Target, MetA-pathway of phenol degradation (bacterial): MSQFIYQSNTDGPCGSKLGLNVIVPEVWLDLDTGASDFLNEESFGIGDLWVGPYLQWDPVMGKDGPIFMHRIEFQLILPTGEYDNDLELNPGSNLFSFNPYWAGTYFLTPKWTTSWRVHYLWNGENDSPNQNLYPGARDMQPGQAIHVNFTTDYEVIPKTLRLGLNGYFLDQITDSKINGRDIPHSQEQVFAIGPGLLYSFNQDNHLFLNLYFETDAENRAEGERLNIRYIRHF

Starting nanobody binder (both chains numbered sequentially): QWQLVESGGGLVQAGGSLRLSCTASGFDVGNIYMGWYRQTAGNEREWVAFIFSEGKIEYADSVKGRFTISRDNAKNTVYLQMNSLKPEDTAVYYCAALVFQPVPRFHWGQGTPVTVSS

Backbone model:
Amino acid sequence: MSQFIYQSNTDGPCGSKLGLNVIVPEVWLDLDTGASDFLNEESFGIGDLWVGPYLQWDPVMGKDGPIFMHRIEFQLILPTGEYDNDLELNPGSNLFSFNPYWAGTYFLTPKWTTSWRVHYLWNGENDSPNQNLYPGARDMQPGQAIHVNFTTDYEVIPKTLRLGLNGYFLDQITDSKINGRDIPHSQEQVFAIGPGLLYSFNQDNHLFLNLYFETDAENRAEGERLNIRYIRHF
Amino acid sequence: QWQLVESGGGLVQAGGSLRLSCTASGFDVGNIYMGWYRQTAGNEREWVAFIFSEGKIEYADSVKGRFTISRDNAKNTVYLQMNSLKPEDTAVYYCAALVFQPVPRFHWGQGTPVTVSS
Repeated sequence: MSQFIYQSNTDGPCGSKLGLNVIVPEVWLDLDTGASDFLNEESFGIGDLWVGPYLQWDPVMGKDGPIFMHRIEFQLILPTGEYDNDLELNPGSNLFSFNPYWAGTYFLTPKWTTSWRVHYLWNGENDSPNQNLYPGARDMQPGQAIHVNFTTDYEVIPKTLRLGLNGYFLDQITDSKINGRDIPHSQEQVFAIGPGLLYSFNQDNHLFLNLYFETDAENRAEGERLNIRYIRHF
Repeated sequence: QWQLVESGGGLVQAGGSLRLSCTASGFDVGNIYMGWYRQTAGNEREWVAFIFSEGKIEYADSVKGRFTISRDNAKNTVYLQMNSLKPEDTAVYYCAALVFQPVPRFHWGQGTPVTVSS
């Protein structure tokens, strides 16, 4: 994942500052049904471009420094990623998404943070749906969703290592559609939590490892998820 | 790449003054939240001063009126002017940046020691 962030001194509404977040995901996808299937089911490529103008508020200051800060990002996910409708696993989605979110961080100490993101997700139409999953579909539109990410983590080794707990919640709030028609029982739900770490090679290159244990799944598979994310700042 | 380098520490008599510098590379100090912390042996880092991206300044109560934080965007440097120094100001002083990746986290320099003798 390659990320560009620009924070300006330009005033925004309600005491905020304007900024821009641009992310180019580089993804490796694996459908784990077995070792031989693993090798045959791998997909690696460039994901959808994420572009998010955002509003950043200055930290709220306490006696021991910053205690809380937050932002609102109007994230756009563009259908620019690698996509082949004959494949079940694709780096790109072949649809436009609008994914505004509110992100907050609470500083329990300078070494210990708790952070969250609360998203609303609206998806446009994929006009070339995967034909293995949706035979004969001309259009597919995933339903609207609310999704939340959270983390609490602690600096164990200065500049280098943070350990923590991470989780997510997803609740699809409208039905998905095929060819403009609602699909019954398509509203997905899941909750996950698990351990994670952040390893910083230097100030610009970071590795995240998160293990998630999913529970309370509705209308979707439930399992364990290993998320490996590499972030490079420019 | 982001790097913070402190300088200007040393030995000074009580009532004296020092000016600390923190030179940044890989980002502009005018676009990020910057500050100073200090640490004595066996204790946690203590906040000293903070300068916001728009130039707003906050100080810890223990240093108000004696310390001044400032920024020179042309030199990409943040300063801490320490006046009327007391023996209790003896510490290692750290430059800090509040970096948003993916959430705001502190990024630290290596530290510069300051000793105030009585």

All structures and binding outcomes here are computed predictions, and none comes from an assay.

## Step 1: Position 101

What does Q101E do in the binder's CDR3?

Prediction: Q101E scores about level with the start, which remains the baseline. Gln101 hydrogen-bonds to target His233, whereas glutamate finds no steady partner, so that bond appears to add little.

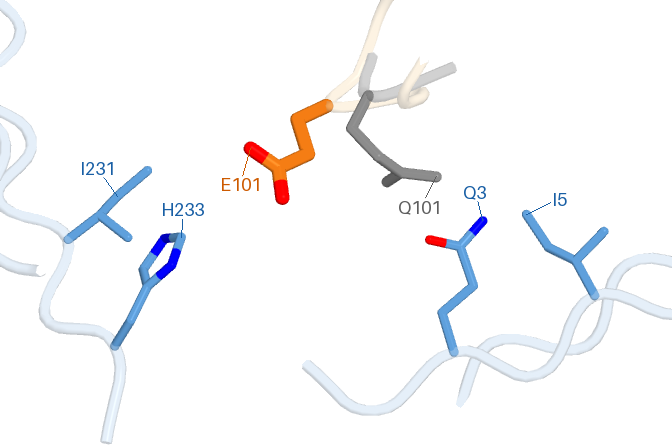
Q101E near target Gln3, Ile5, Ile231 and His233, with the old side chain gray, the new one orange and target residues blue. Here and below, any dashes link polar atoms that lie close in one sampled model; a bond that most other predictions lack is treated as absent in the text.

## Step 2: Position 58

Does shortening a CDR2 acid with E58D matter?

Prediction: E58D makes no real difference to the score and is not kept. Binder Glu58 rests against target Met61, which the shorter aspartate only grazes. This contact seems dispensable.

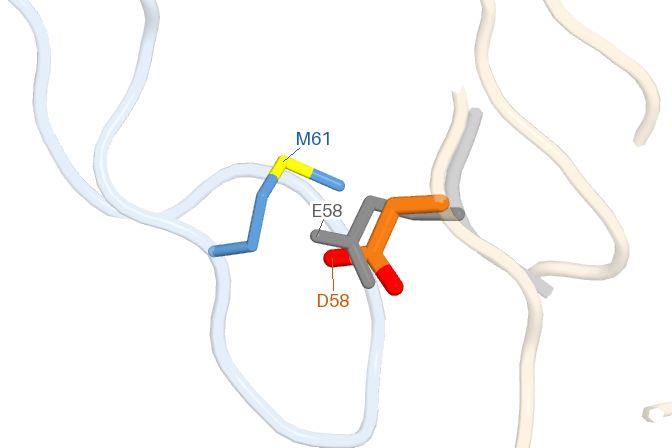
E58D beside target Met61.

## Step 3: Position 50

What happens when F50Y adds a hydroxyl in CDR2?

Prediction: F50Y is inferior by the score and is dropped. Phe50 lies against target Met61 and Pro66, a nonpolar patch where burying a hydroxyl could be costly. The variant cannot be placed reliably on the target, so this explanation is tentative.

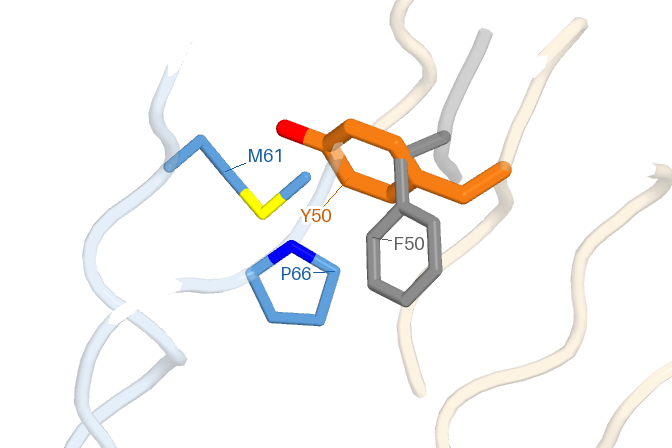
F50Y with target Met61 and Pro66.

## Step 4: Position 29

How does a larger CDR1 side chain, V29Y, fare?

Prediction: V29Y is superior by the score and becomes the baseline. Neither side chain touches the target steadily here, so direct contacts do not explain the gain.

Elsewhere, binder Ser53 and Gln101 gain hydrogen bonds to target Asp58 and Tyr54, respectively, and Leu98 meets target Pro66. Binder Tyr33, Trp47 and Phe50 each lose some packing. The benefit may come from a shift in how the binder sits.

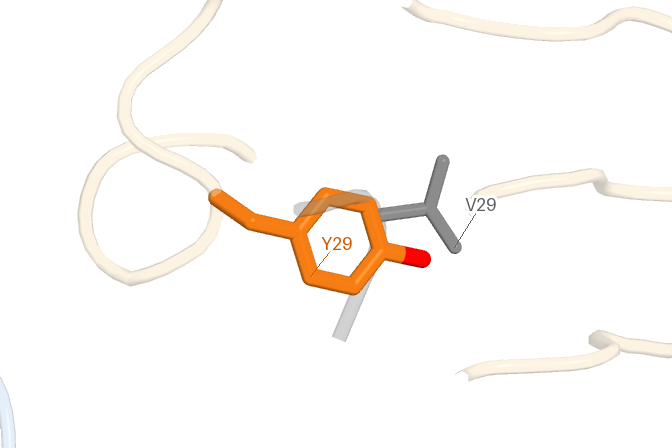
V29Y, with the old binder overlaid on the new pose and no target residue near enough to draw.

## Step 5: Position 100

What follows when F100L removes a CDR3 ring?

Prediction: By the score, F100L is inferior, and the baseline stands. Phe100 reaches target Gln7, Gln56 and Met69, while leucine keeps only Met69. Binder Gln101 and Pro102 also lose hydrogen bonds to target Tyr54 and Arg71. A new contact between Pro102 and target Phe208 apparently does not offset these losses.

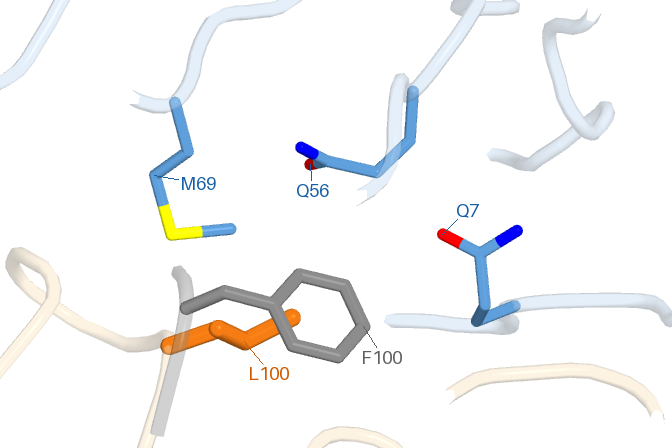
F100L among target Gln7, Gln56 and Met69.

## Step 6: Position 54

What is the effect of removing a CDR2 charge with E54A?

Prediction: E54A roughly ties with the baseline and is set aside. Binder Glu54 forms a salt bridge with target Lys17 but also sits near the like charge of target Asp11. Alanine only brushes target Asn9 and Lys17, so losing the attraction and the repulsion together may cancel out.

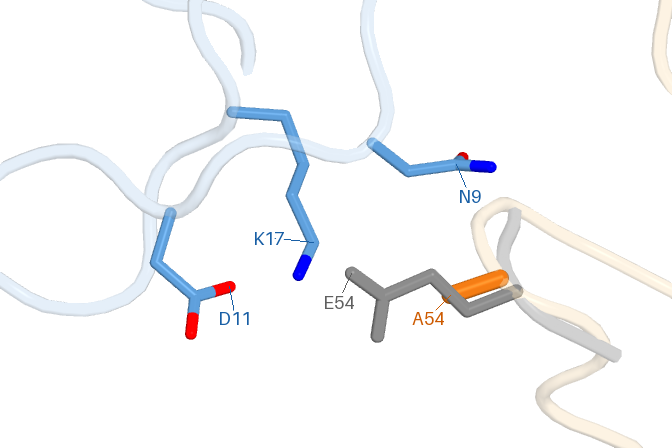
E54A near target Asn9, Asp11 and Lys17.

## Step 7: Positions 105 and 106

How does the CDR3 pair R105W/F106V compare?

Prediction: R105W/F106V is far inferior by the score and is discarded. Arg105 forms a salt bridge with target Asp153 and lies against target Arg162 despite their like charges. Tryptophan meets target His206 instead.

Phe106 nestles among target Pro66, Phe107 and Pro110, whereas valine only skims target Gln203. Both the lost charge pair and the lost nonpolar packing could matter, and their shares cannot be separated.

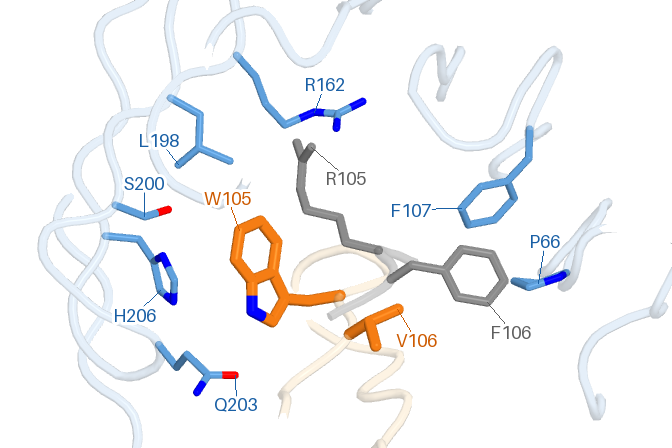
R105W/F106V with target residues including Pro66, Phe107, Arg162, Gln203 and His206.

## Step 8: Positions 100 and 106

What about the pairing F100Y/F106V?

Prediction: F100Y/F106V is far inferior by the score, leaving the baseline unchanged. Tyr100 keeps target Met69 but not Gln7 or Gln56, and Val106 keeps target Pro66 but not Phe107 or Pro110. Both pairs containing F106V fall steeply, which suggests that the ring at 106 matters, although that edit is not tested alone.

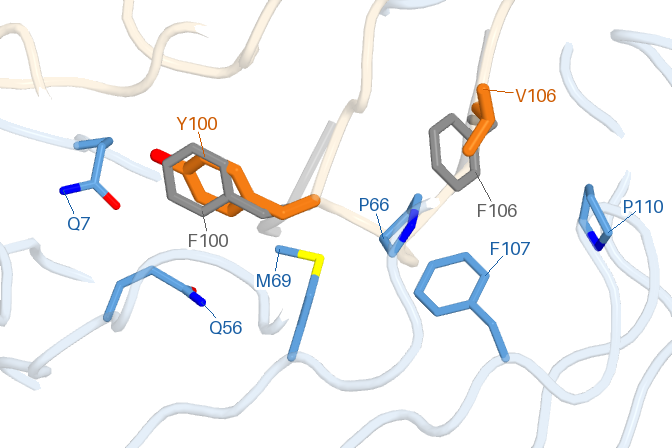
F100Y/F106V with target Gln7, Gln56, Pro66, Met69, Phe107 and Pro110.

## Step 9: Position 101

What does a nonpolar replacement, Q101V, do?

Prediction: Q101V is about equal by the score and is not adopted. In this baseline, Gln101 contacts target Ile5, Tyr54 and Arg71, with a hydrogen bond to Tyr54. Valine sits against target Ile5, Tyr54 and Gln56, so packing may substitute for the polar bond.

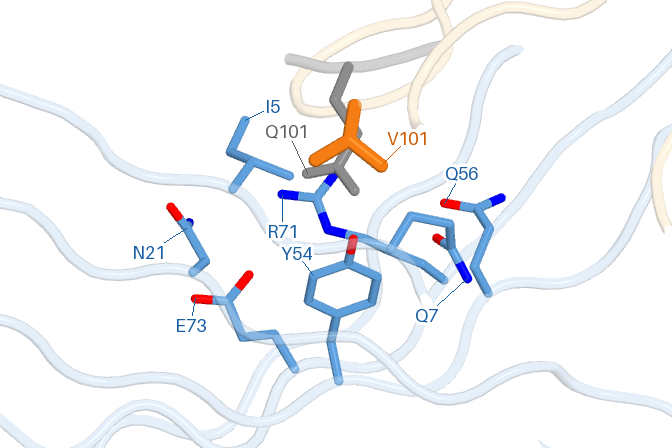
Q101V with target residues including Ile5, Tyr54, Gln56 and Arg71.

## Step 10: Positions 31 and 100

How does N31D/F100P, spanning CDR1 and CDR3, fare?

Prediction: Superior by the score, N31D/F100P joins V29Y in the baseline. Asn31 hardly reaches target Ile5, while Asp31 rests on target Gln7, and binder Tyr29 now meets Ile5. Pro100 retains only target Met69, and the backbone of binder Pro102 loses its hydrogen bond to target Arg71.

Leucine at 100 sheds similar contacts with the opposite result. Proline may favorably stiffen the loop, or the CDR1 contacts may compensate, but neither edit can be credited alone.

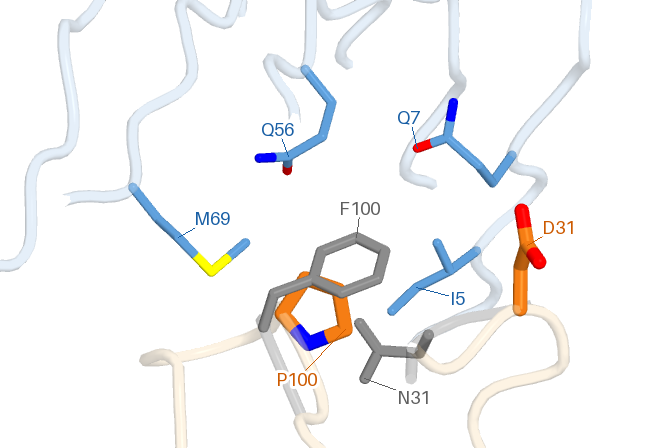
N31D/F100P near target Ile5, Gln7, Gln56 and Met69.

## Step 11: Position 105

What happens when R105L removes a positive charge?

Prediction: R105L is inferior by the score, so arginine stays. In this baseline model, Arg105 lies against target Arg162 without the Asp153 salt bridge seen earlier. Leucine escapes the like charge and touches target Leu198, but binder Phe50 and Pro100 lose their contacts with target Pro66 and Met69. Arginine may help seat the wider interface.

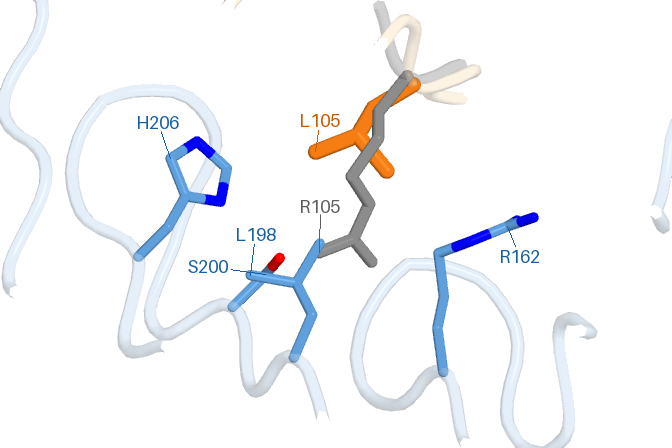
R105L with target Arg162, Leu198, Ser200 and His206.

## Step 12: Position 52

What comes of F52I, which trades a CDR2 ring for a branched chain?

Prediction: F52I is superior by the score and is carried forward. Phe52 contacts target Pro59 and Met61, while isoleucine contacts target Asp58 and Met61, and binder Leu98 picks up Pro59. The smaller side chain may let this target loop settle more snugly against the binder.

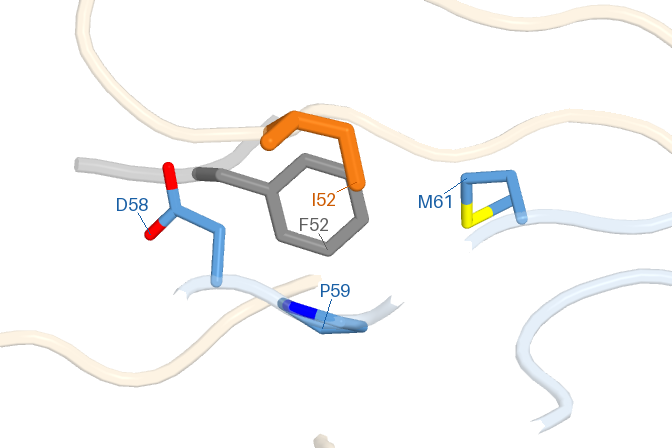
F52I beside target Asp58, Pro59 and Met61.

## Step 13: Position 54

Does a shorter acid, E54D, change anything?

Prediction: E54D scores about the same, and the baseline holds. Binder Glu54 has no steady partner in this model, whereas aspartate forms a salt bridge with target Lys17. As with alanine, the position seems to count for little, perhaps because the cost of shedding water offsets the charge pairing.

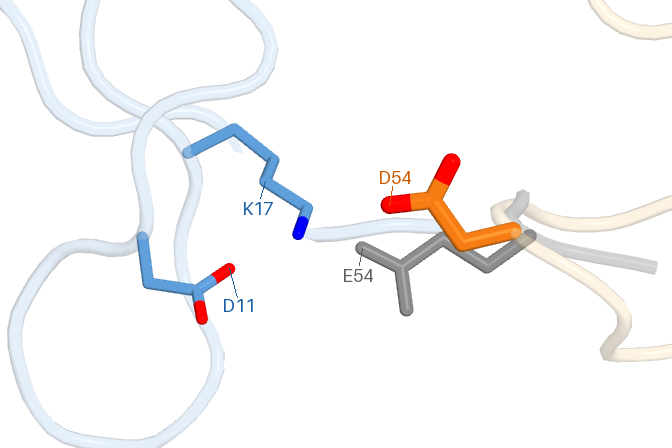
E54D near target Asp11 and Lys17.

## Step 14: Positions 29 and 98

How does the polar pair Y29N/L98K compare?

Prediction: By the score, Y29N/L98K is far inferior and is not kept. Tyr29 by now lies against target Ile5 and Gln7 and hydrogen-bonds to Gln7, while asparagine makes no steady contact.

Leu98 touches target Pro59, Pro66, Met69 and Phe107. Lysine keeps only Pro66 and Phe107 and brings a charge to a nonpolar patch. Either edit, or both, could cause the drop.

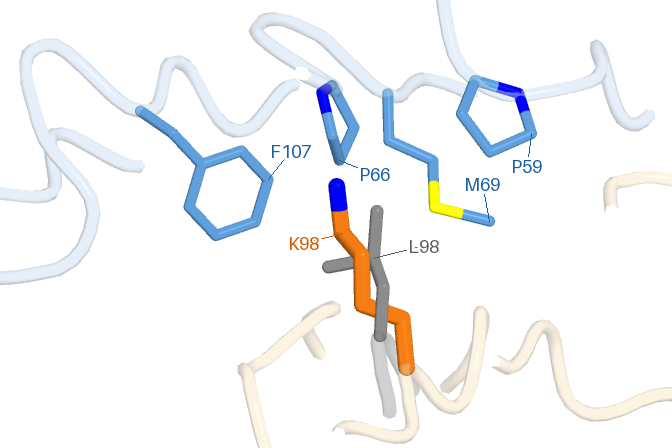
L98K among target Pro59, Pro66, Met69 and Phe107.

## What the predictions favor

The best design carries V29Y/N31D/F52I/F100P. It is far superior to the start by the score, and its interface is predicted with confidence.

Final sequence: QWQLVESGGGLVQAGGSLRLSCTASGFDYGDIYMGWYRQTAGNEREWVAFIISEGKIEYADSVKGRFTISRDNAKNTVYLQMNSLKPEDTAVYYCAALVPQPVPRFHWGQGTPVTVSS

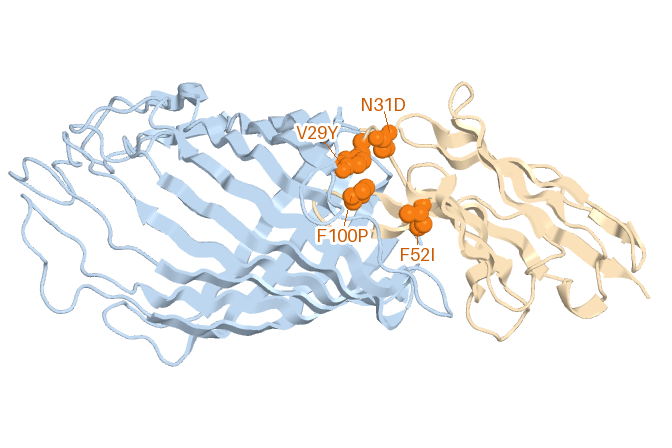
The whole final complex, with the target pale blue, the binder pale orange and side chains that differ from the start as orange spheres.

The predictions favor nonpolar cover for target Pro59, Met61, Pro66, Met69, Phe107 and Pro110. The binder supplies it through aromatic Trp47, Phe50, Phe106 and Trp108, and aliphatic Ile52, Leu98, Pro100 and Pro104. Isoleucine is preferred to phenylalanine at 52, while proline at 100 is supported only alongside Asp31.

Around this core, the models favor tyrosine at binder position 29, near target Ile5 and Gln7, and arginine at 105, near target Asp153. Binder Tyr33, never varied, hydrogen-bonds to target Asp58. Binder positions 54, 58 and 101 tolerate the replacements tried.

The predictions argue against tyrosine at binder position 50 and leucine at 100 or 105. On the evidence of paired edits only, they also discourage shrinking Phe106 or putting a charge at 98.